# A nanobody against an SbtR-like C-terminal domain

This site posed a problem of mixed chemistry: its helices carried leucine, valine and alanine side chains among many glutamates, beside a loop-rich N-terminal stretch. A binder had to cover nonpolar surface while accommodating the charges around it. The target was the transcriptional regulator SbtR-like C-terminal domain-containing protein of Microbacterium paludicola, or possibly one domain of it. All structures and outcomes here were predicted by a structural model and, though plausible, have not been verified by experiment.

Target sequence: MFRVPGHRLSSETEPDPAAALERLLSAALELQLEESGLQSVLLSNQDETDEVREAKREILTTWQGVLARARETGVVRADIDAPRLQRLVCGVEHAARLGPRDDRDVLLAVLLRGIRA

Starting nanobody: QVQLVESGGGLVQAGGSLRLSCAVSGRTSSIVVMGWFRQAPGKEREFVAGINLLTGKTYVADSAKGRFTISRDNAKNSVYLQMDSLKPEDTALYYCAATPSFVALFRRGRSRNNYWGQGTQVTVSS

Structure prediction before any mutation:
């Protein structure tokens, strides 16, 4: 089957569910630690434009999709759901703020290893 | 710690095509979104196209829909902008951007978490 370029959304999804989960959590941790603009926008109703609403929807859709793939393929433990993962990321964020900036990679690696099936 | 290098710009006649490339290197594990912005002389920088590296979903600005396609090469750590049916109003300096945040994509690149390339010039003659 051949598709004409320019008339279709790209389907170039990250093919490895574990790599997708790692990238998602690495991005989430970075944003929470460096976040002066992002959390404020996500938690506030100020300046709620169509662009901001679409960004919030895309963030939610991305989390839902990556975690669903990770659960369906057995990459993540069956007892890890979205609420538990969110709390774990918050815990890692707090721990990372207590120490040197370079600790974030070590702390993230521990989380990723702990949630893998 | 992330480096972006654009290429593929140049001079082209209206109706022609160009393909821009953005090679990304460094610590890329937190990058979720890559995209292209452009800035014409005397105008504000504007979003052109973006891709969610986790889902593969693409976004193209209304001014470029049907003409521009963003894509990614998983093996080469690169993102491409195929530009067809070019018009003189597409003349601008085109910047590649990489970010962990979709907010930056939709706030016209104003997020402080963006990494930017140096830009590549596209000039479309009548």
């Amino acid at each position: 089957m051949f598709r004409v370029p320019g008339h279709r959304l790209s389907s170039e999804t990250e093919p490895d569910p574990a790599a997708a989960l790692e990238r998602l959590l690495s991005a989430a941790l970075e944003l929470q630690l460096e976040e002066s603009g992002l959390q404020s926008v996500l938690l506030s109703n100020q300046d709620e434009t169509d662009e901001v609403r679409e960004a919030k929807r895309e963030i939610l859709t991305t989390w839902q999709g990556v975690l669903a793939r990770a659960r369906e393929t057995g990459v993540v433990r069956a007892d890890i759901d979205a609420p538990r993962l969110q709390r774990l990321v918050c815990g890692v964020e707090h721990a990372a703020r207590l120490g040197p900036r370079d600790d974030r990679d070590v702390l993230l690696a521990v989380l990723l290893r702990g949630i893998r099936a | 710690q992330v480096q972006l290098v654009e290429s593929g710009g140049g001079l082209v006649q209206a109706g022609g095509s160009l393909r821009l490339s953005c090679a990304v290197s460094g610590r890329t594990s937190s990058i979720v979104v890559m995209g292209w912005f452009r800035q014409a002389p005397g105008k504000e920088r504007e979003f052109v196209a973006g891709i969610n590296l986790l889902t593969g979903k693409t976004y193209v600005a209304d001014s470029a829909k049907g003409r521009f396609t963003i894509s990614r090469d998983n093996a080469k750590n690169s993102v491409y902008l195929q530009m067809d049916s070019l018009k003189p109003e597409d003349t601008a300096l085109y910047y590649c951007a990489a970010t962990p945040s979709f907010v930056a994509l939709f706030r016209r690149g104003r997020s402080r978490n963006n990494y930017w390339g140096q830009g590549t010039q596209v000039t479309v003659s009548s």

Numbering is sequential along each chain and follows no antibody scheme. Each trial was made from, and compared with, the best design so far, called the reference.

## CDR2 and the flank of CDR3

Trial 1 combined p.Asn52Ile and p.Tyr59Phe in CDR2. Asn52 had hydrogen-bonded to target Glu58 and Thr62, while Tyr59 lay against Glu58 and hydrogen-bonded to it. Computed binding fell sharply, and the variant could not be placed reliably on the target. Both changes removed polar partners of the same carboxylate, a likely cause, although their shares could not be separated.

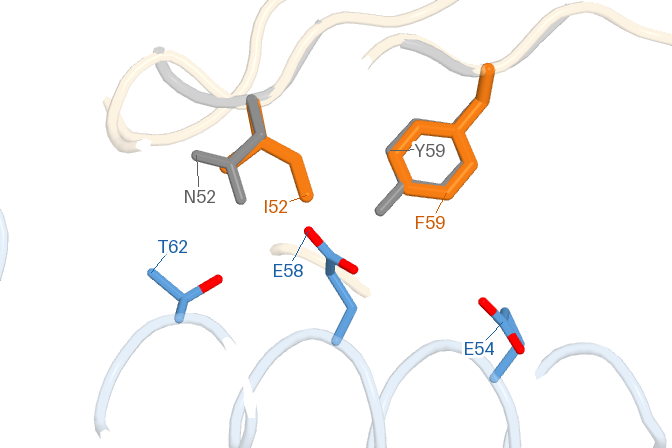
The p.Asn52Ile and p.Tyr59Phe variant is overlaid on the reference pose, with old side chains gray, new ones orange, and target Glu54, Glu58 and Thr62 blue. These views use one predicted model apiece and draw its polar contacts as dashes; the discussion ignores those that don't recur across predictions.

Trial 2 paired p.Leu54Trp in CDR2 with p.Asn113Leu in CDR3. Leu54 had nestled among target Ala20, Arg23, Leu24, Thr62 and Val66, and Asn113 had rested on target Glu34. The pair was predicted to be very harmful, with no dependable binding geometry. Tryptophan may have been too large for the space between the helices, though leucine beside a glutamate could also have contributed.

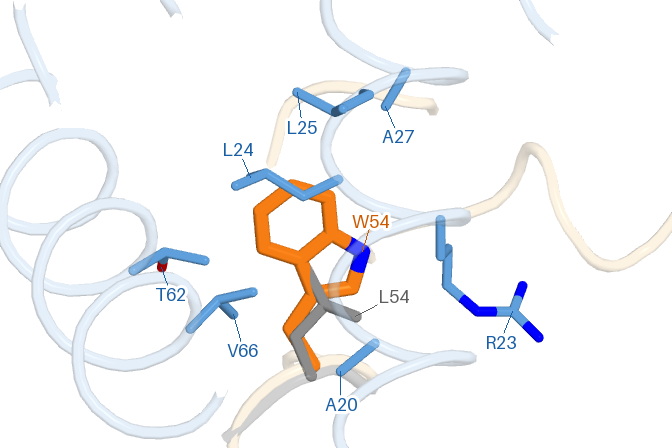
The p.Leu54Trp change is overlaid on the reference pose among target residues including Ala20, Arg23, Leu24, Thr62 and Val66.

Trial 3 introduced p.Gly56Pro in CDR2 and p.Ser111Gly in CDR3. Gly56 had only grazed the target loop from Ser10 to Thr13, and Ser111 had no lasting contact. Computed binding went up, and this variant became the reference. In a shifted pose, Pro56 packed against target Pro15 while Gly111 stayed unengaged. Binder Val32 also gained contact with target Arg23 and Ala27, and binder Phe102 with target Thr62. Proline may have stiffened CDR2 and supplied packing surface, but neither change was tested alone.

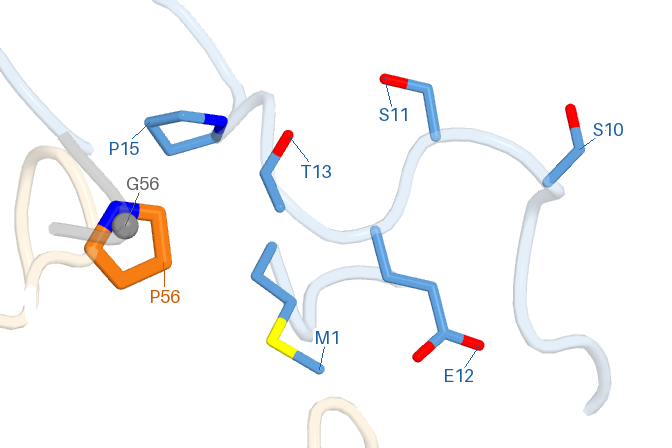
The p.Gly56Pro change is shown with target Met1, Ser10 to Thr13, and Pro15.

Trial 4 tested p.Pro56Leu with the CDR3 change p.Arg107Lys. Pro56 had leaned on target Pro15, and Arg107 had brushed target Val52. The pair was predicted to be harmless but brought no gain, so the reference stood. The pose moved, with Leu56 still against Pro15 and Lys107 lacking a steady partner. This suggested that nonpolar surface at position 56 might serve as well as proline's rigidity.

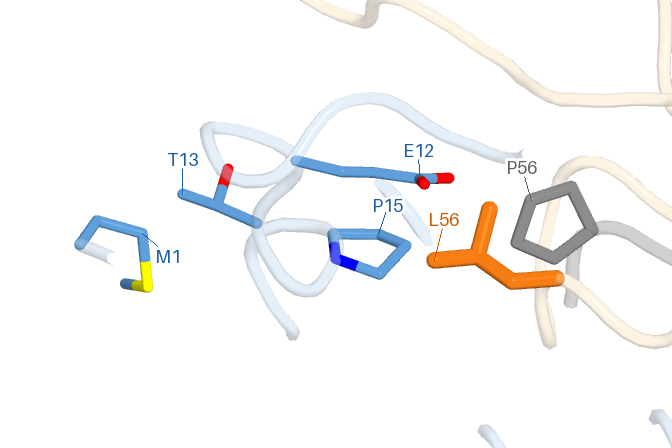
The p.Pro56Leu change appears beside target Met1, Glu12, Thr13 and Pro15.

Trial 5 made p.Leu54Glu and p.Arg107Val. Leu54 had still occupied its largely nonpolar pocket around target Leu24 and Val66, whereas Arg107 only skimmed target Val52. These changes were expected to hurt badly, and no credible complex emerged. The cost of burying a carboxylate was the likelier explanation, although an effect of the valine could not be excluded.

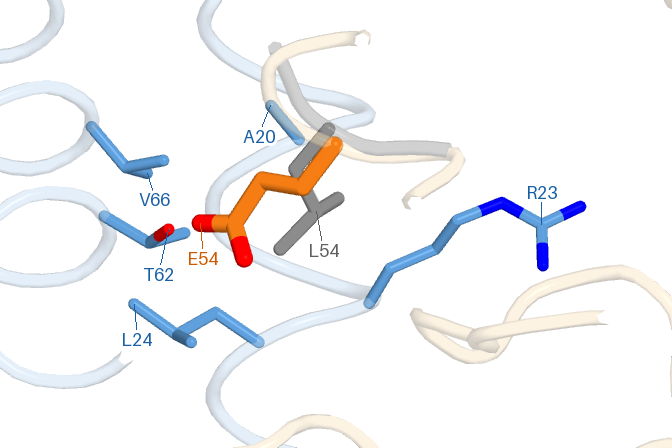
The p.Leu54Glu change is overlaid on the reference pose with target Ala20, Arg23, Leu24, Thr62 and Val66.

## CDR3 and the edge of CDR1

Trial 6 was the single CDR3 change p.Val103Arg. Val103 had touched target Leu38, Ala55 and Ile59 in the starting design but held no steady contact in the reference. Computed binding dropped steeply, leaving no trustworthy pose. A long, charged side chain probably fitted poorly so close to that nonpolar patch.

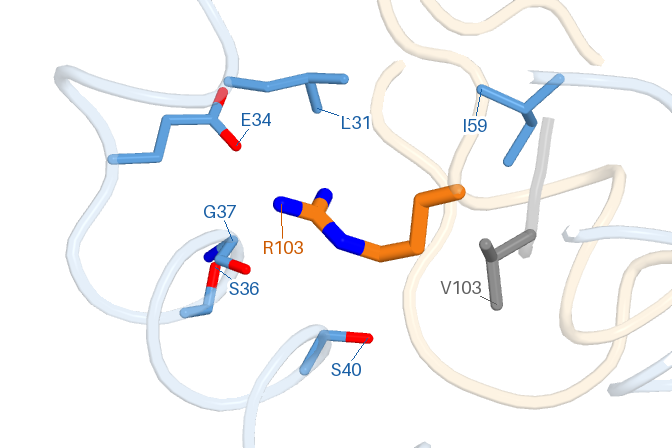
The p.Val103Arg change is overlaid on the reference pose near target Leu31, Glu34, Ser36, Gly37, Ser40 and Ile59.

Trial 7 joined p.Ser29Phe in CDR1 to p.Asn113Ser in CDR3. Ser29 had lightly touched target Arg23 and Ser26, and Asn113 by then had no persistent partner. The pair was predicted to be helpful, and both changes were carried forward. The pose adjusted, with Phe29 lying against target Ser26 and Ser113 just reaching target Leu31, Glu34 and Glu35. Either the added aromatic surface or a smaller polar residue beside the glutamates could have been responsible.

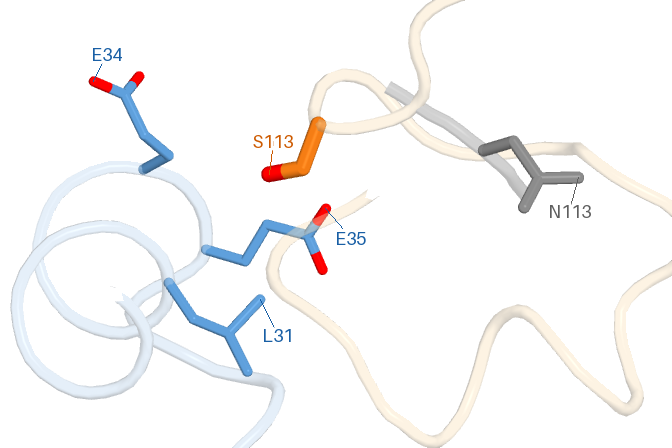
The p.Asn113Ser change is shown near target Leu31, Glu34 and Glu35, with the earlier binder overlaid on the new pose.

Trial 8 made p.Gly109Leu at a CDR3 position with no regular target contact. Computed binding went down. Leu109 found no partner either, the pose shifted, and binder Arg112 lost a hydrogen bond to the backbone of target Glu34. Glycine may have permitted a loop shape that positioned Arg112.

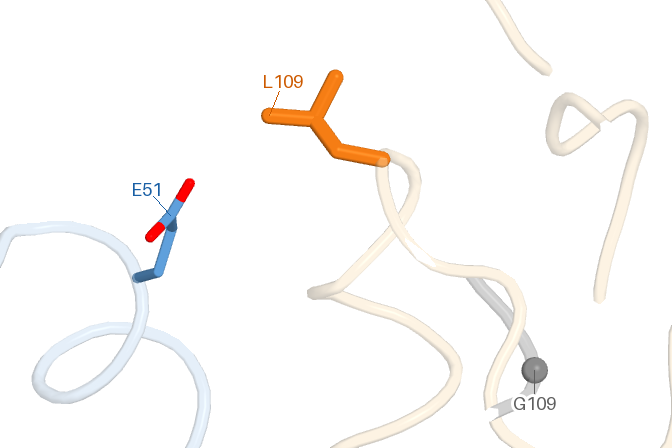
The p.Gly109Leu change is shown with target Glu51, with the earlier binder overlaid on the new pose.

## Around target Glu58, Glu35 and Arg23

Trial 9 tested p.Tyr59Asn alone, replacing the CDR2 tyrosine that had packed against and hydrogen-bonded to target Glu58. The change was predicted to be very harmful, and the binder had no reliable placement. Asparagine could still donate a hydrogen bond, but presumably lacked the reach and broad surface of tyrosine.

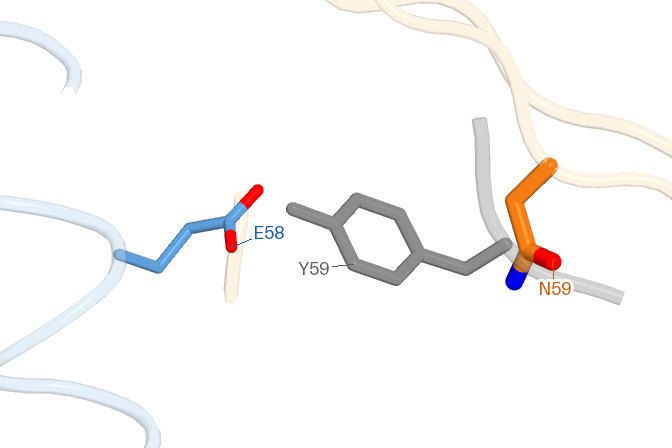
The p.Tyr59Asn change appears with target Glu58.

Trial 10 combined p.Ile51Met in CDR2 with p.Gly111Arg in CDR3. Ile51 had made no sustained contact, and Gly111 had grazed target Glu35. The pair was expected to hurt. Neither new side chain engaged the target, and the shifted pose again lacked the bond from binder Arg112 to the target Glu34 backbone. An indirect effect on loop shape seemed plausible, from either change.

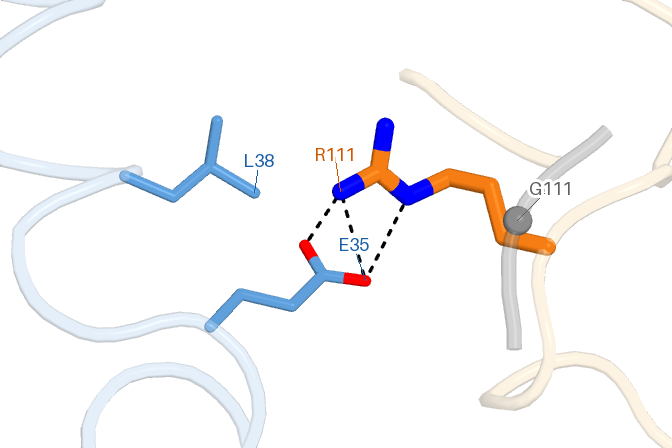
The p.Gly111Arg change is shown with target Glu35 and Leu38.

Trial 11 brought together p.Ile31Pro in CDR1 and p.Ile51Asn. The backbone of Ile31 had hydrogen-bonded to target Arg23, while Ile51 had no steady partner on the target. Computed binding fell a long way, and no pose could be trusted. Proline may have distorted the backbone that met Arg23, or asparagine may have disturbed the nanobody's own packing beneath CDR2.

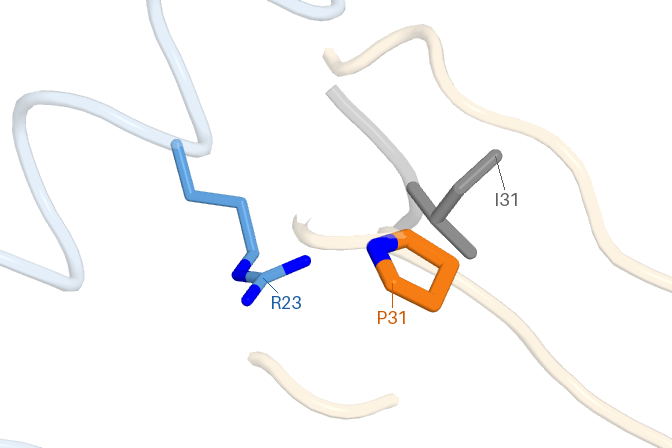
The p.Ile31Pro change is overlaid on the reference pose beside target Arg23.

Trial 12 paired p.Ile51Met with p.Asn52Leu. Of these neighbors, only Asn52 had consistently engaged the target, through hydrogen bonds to Glu58 and Thr62. The changes were expected to hurt severely, and the complex had no well-defined arrangement. As in trial 1, a nonpolar residue at position 52 could not make those bonds, which probably mattered, although a second change was present both times.

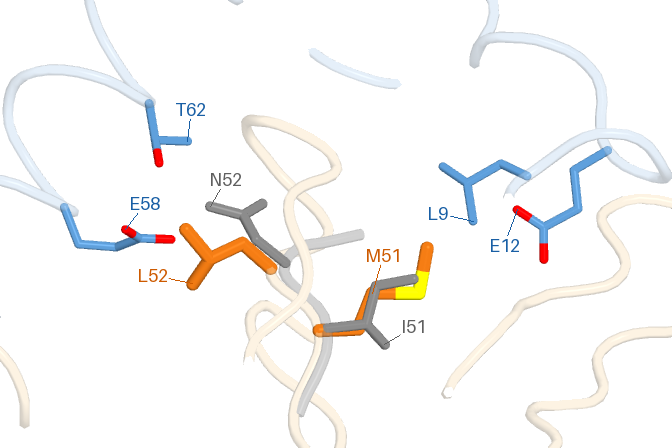
The p.Ile51Met and p.Asn52Leu changes are overlaid on the reference pose with target Leu9, Glu12, Glu58 and Thr62.

Trial 13 made only p.Ile31Glu, at the CDR1 residue whose backbone had bonded to target Arg23. It was predicted to be strongly harmful. That bond survived, but Glu31 sat close to the like charge of target Glu30. The pose shifted, binder Arg27 lost its salt bridge to target Asp105, and binder Arg112 lost its bond to the target Glu34 backbone. Repulsion from Glu30 apparently outweighed any attraction to Arg23.

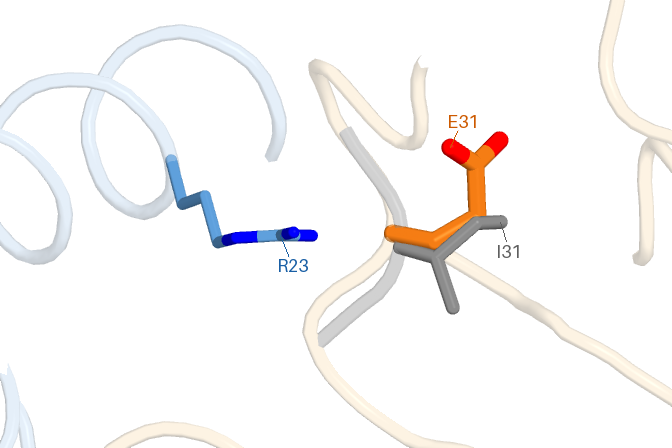
The p.Ile31Glu change appears beside target Arg23.

## The target's Leu38 helix and N-terminal loop

Trial 14 introduced p.Arg107Tyr in CDR3, where the arginine had no stable contact in the reference. Computed binding went up, and the variant became the reference. Tyr107 settled against target Gly37, Leu38 and Val41, plausibly because glycine left room for a flat ring on the helix surface. As the pose shifted, binder Val103 gained contact with target Leu38. Binder Ser30 exchanged its hydrogen bond to target Glu30 for packing there and a bond to the target Ser26 backbone. Binder Val32 and Phe102 lost their contacts with target Ala27 and Ile59, respectively.

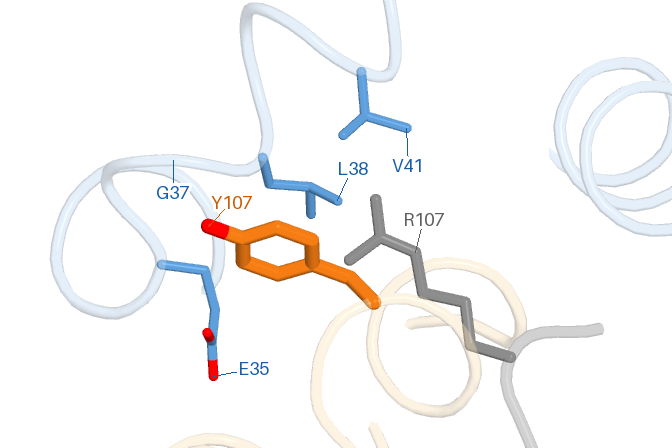
The p.Arg107Tyr change is shown with target Glu35, Gly37, Leu38 and Val41, with the earlier binder overlaid on the new pose.

Trial 15 combined the reversion p.Pro56Gly with p.Ser101Thr in CDR3. Pro56 had by then rested on target Glu14, and Ser101 had skimmed target Leu31 and Ile59. Computed binding dropped sharply. Gly56 only brushed target Ser11 to Thr13, and Thr101 added just a glancing contact with target Leu38. In the altered pose, binder Val103 lost contact with target Ile59, binder Ser30 reverted to its earlier bonding, and binder Phe29 regained target Ser26. Lost packing at position 56 was consistent with trials 3 and 4, but the branched threonine might also have displaced CDR3.

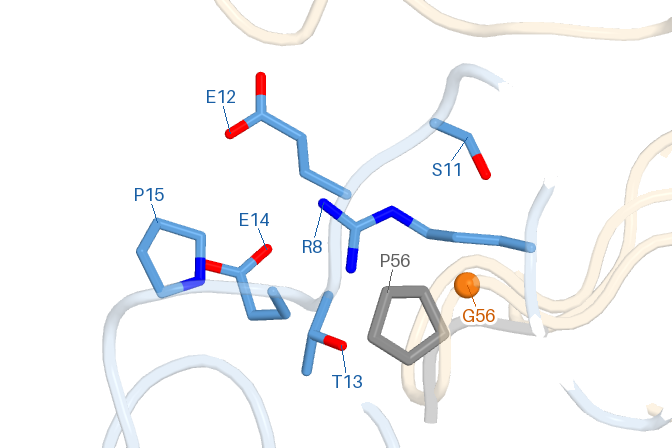
The p.Pro56Gly change appears with target Arg8 and Ser11 to Pro15.

Trial 16 tested p.Leu53Pro in CDR2 with p.Tyr107Ser. Leu53 had lightly touched target Pro15, while Tyr107 had covered target Gly37, Leu38 and Val41. The pair was predicted to be very harmful and gave no convincing pose. Serine probably could not replace the ring's packing, and proline may have bent CDR2 between Asn52 and Leu54.

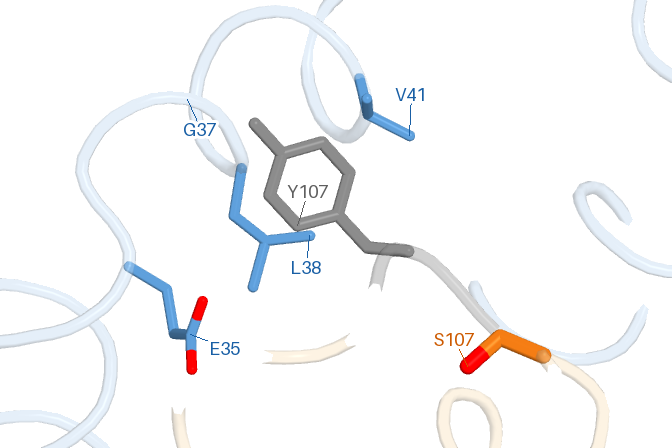
The p.Tyr107Ser change is overlaid on the reference pose with target Glu35, Gly37, Leu38 and Val41.

## The interface as a whole

The best design came from trial 14 and carried p.Ser29Phe, p.Gly56Pro, p.Arg107Tyr, p.Ser111Gly and p.Asn113Ser. Its computed binding was far above that of the starting nanobody, and its interface was modelled with confidence.

Final sequence: QVQLVESGGGLVQAGGSLRLSCAVSGRTFSIVVMGWFRQAPGKEREFVAGINLLTPKTYVADSAKGRFTISRDNAKNSVYLQMDSLKPEDTALYYCAATPSFVALFYRGRGRSNYWGQGTQVTVSS

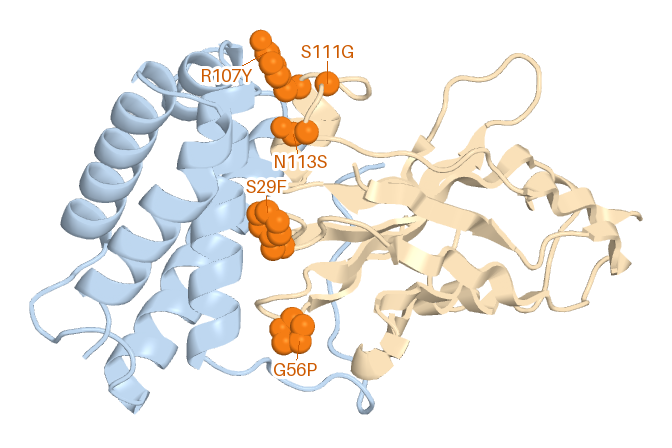
The whole final complex is shown with the target pale blue, the binder pale orange, and side chains that differ from the start as orange spheres.

In CDR2, the predictions favored a medium-sized aliphatic residue, Leu54, in the pocket around target Leu24 and Val66. Beside it, Asn52 supplied hydrogen bonds to target Glu58 and Thr62, and the Tyr59 ring lay against Glu58. Proline or leucine at position 56 appeared to suit the target's N-terminal loop.

In CDR3, they favored nonpolar coverage of the helices by Pro100, Phe102, Val103 and Phe106, extended by an aromatic Tyr107, the only gain traced to a single change. Polar contacts lined the edges: binder Arg112 formed a salt bridge with target Glu34, and binder Ser113 bonded to target Glu35. In CDR1, Arg27 paired with target Asp105, and the backbones of Thr28 and Ile31 held target Arg23.

Single changes argued against an acid at binder position 31, a short amide at 59, arginine at 103 and leucine in place of Gly109. Paired changes argued, less certainly, against nonpolar residues at 52, bulk or charge at 54, glycine at 56, proline at 31 or 53, and replacing Ile51. Overall, the predictions favored well-fitted nonpolar side chains on the helices, polar partners for the glutamates, and care with loop residues even where they made no contact.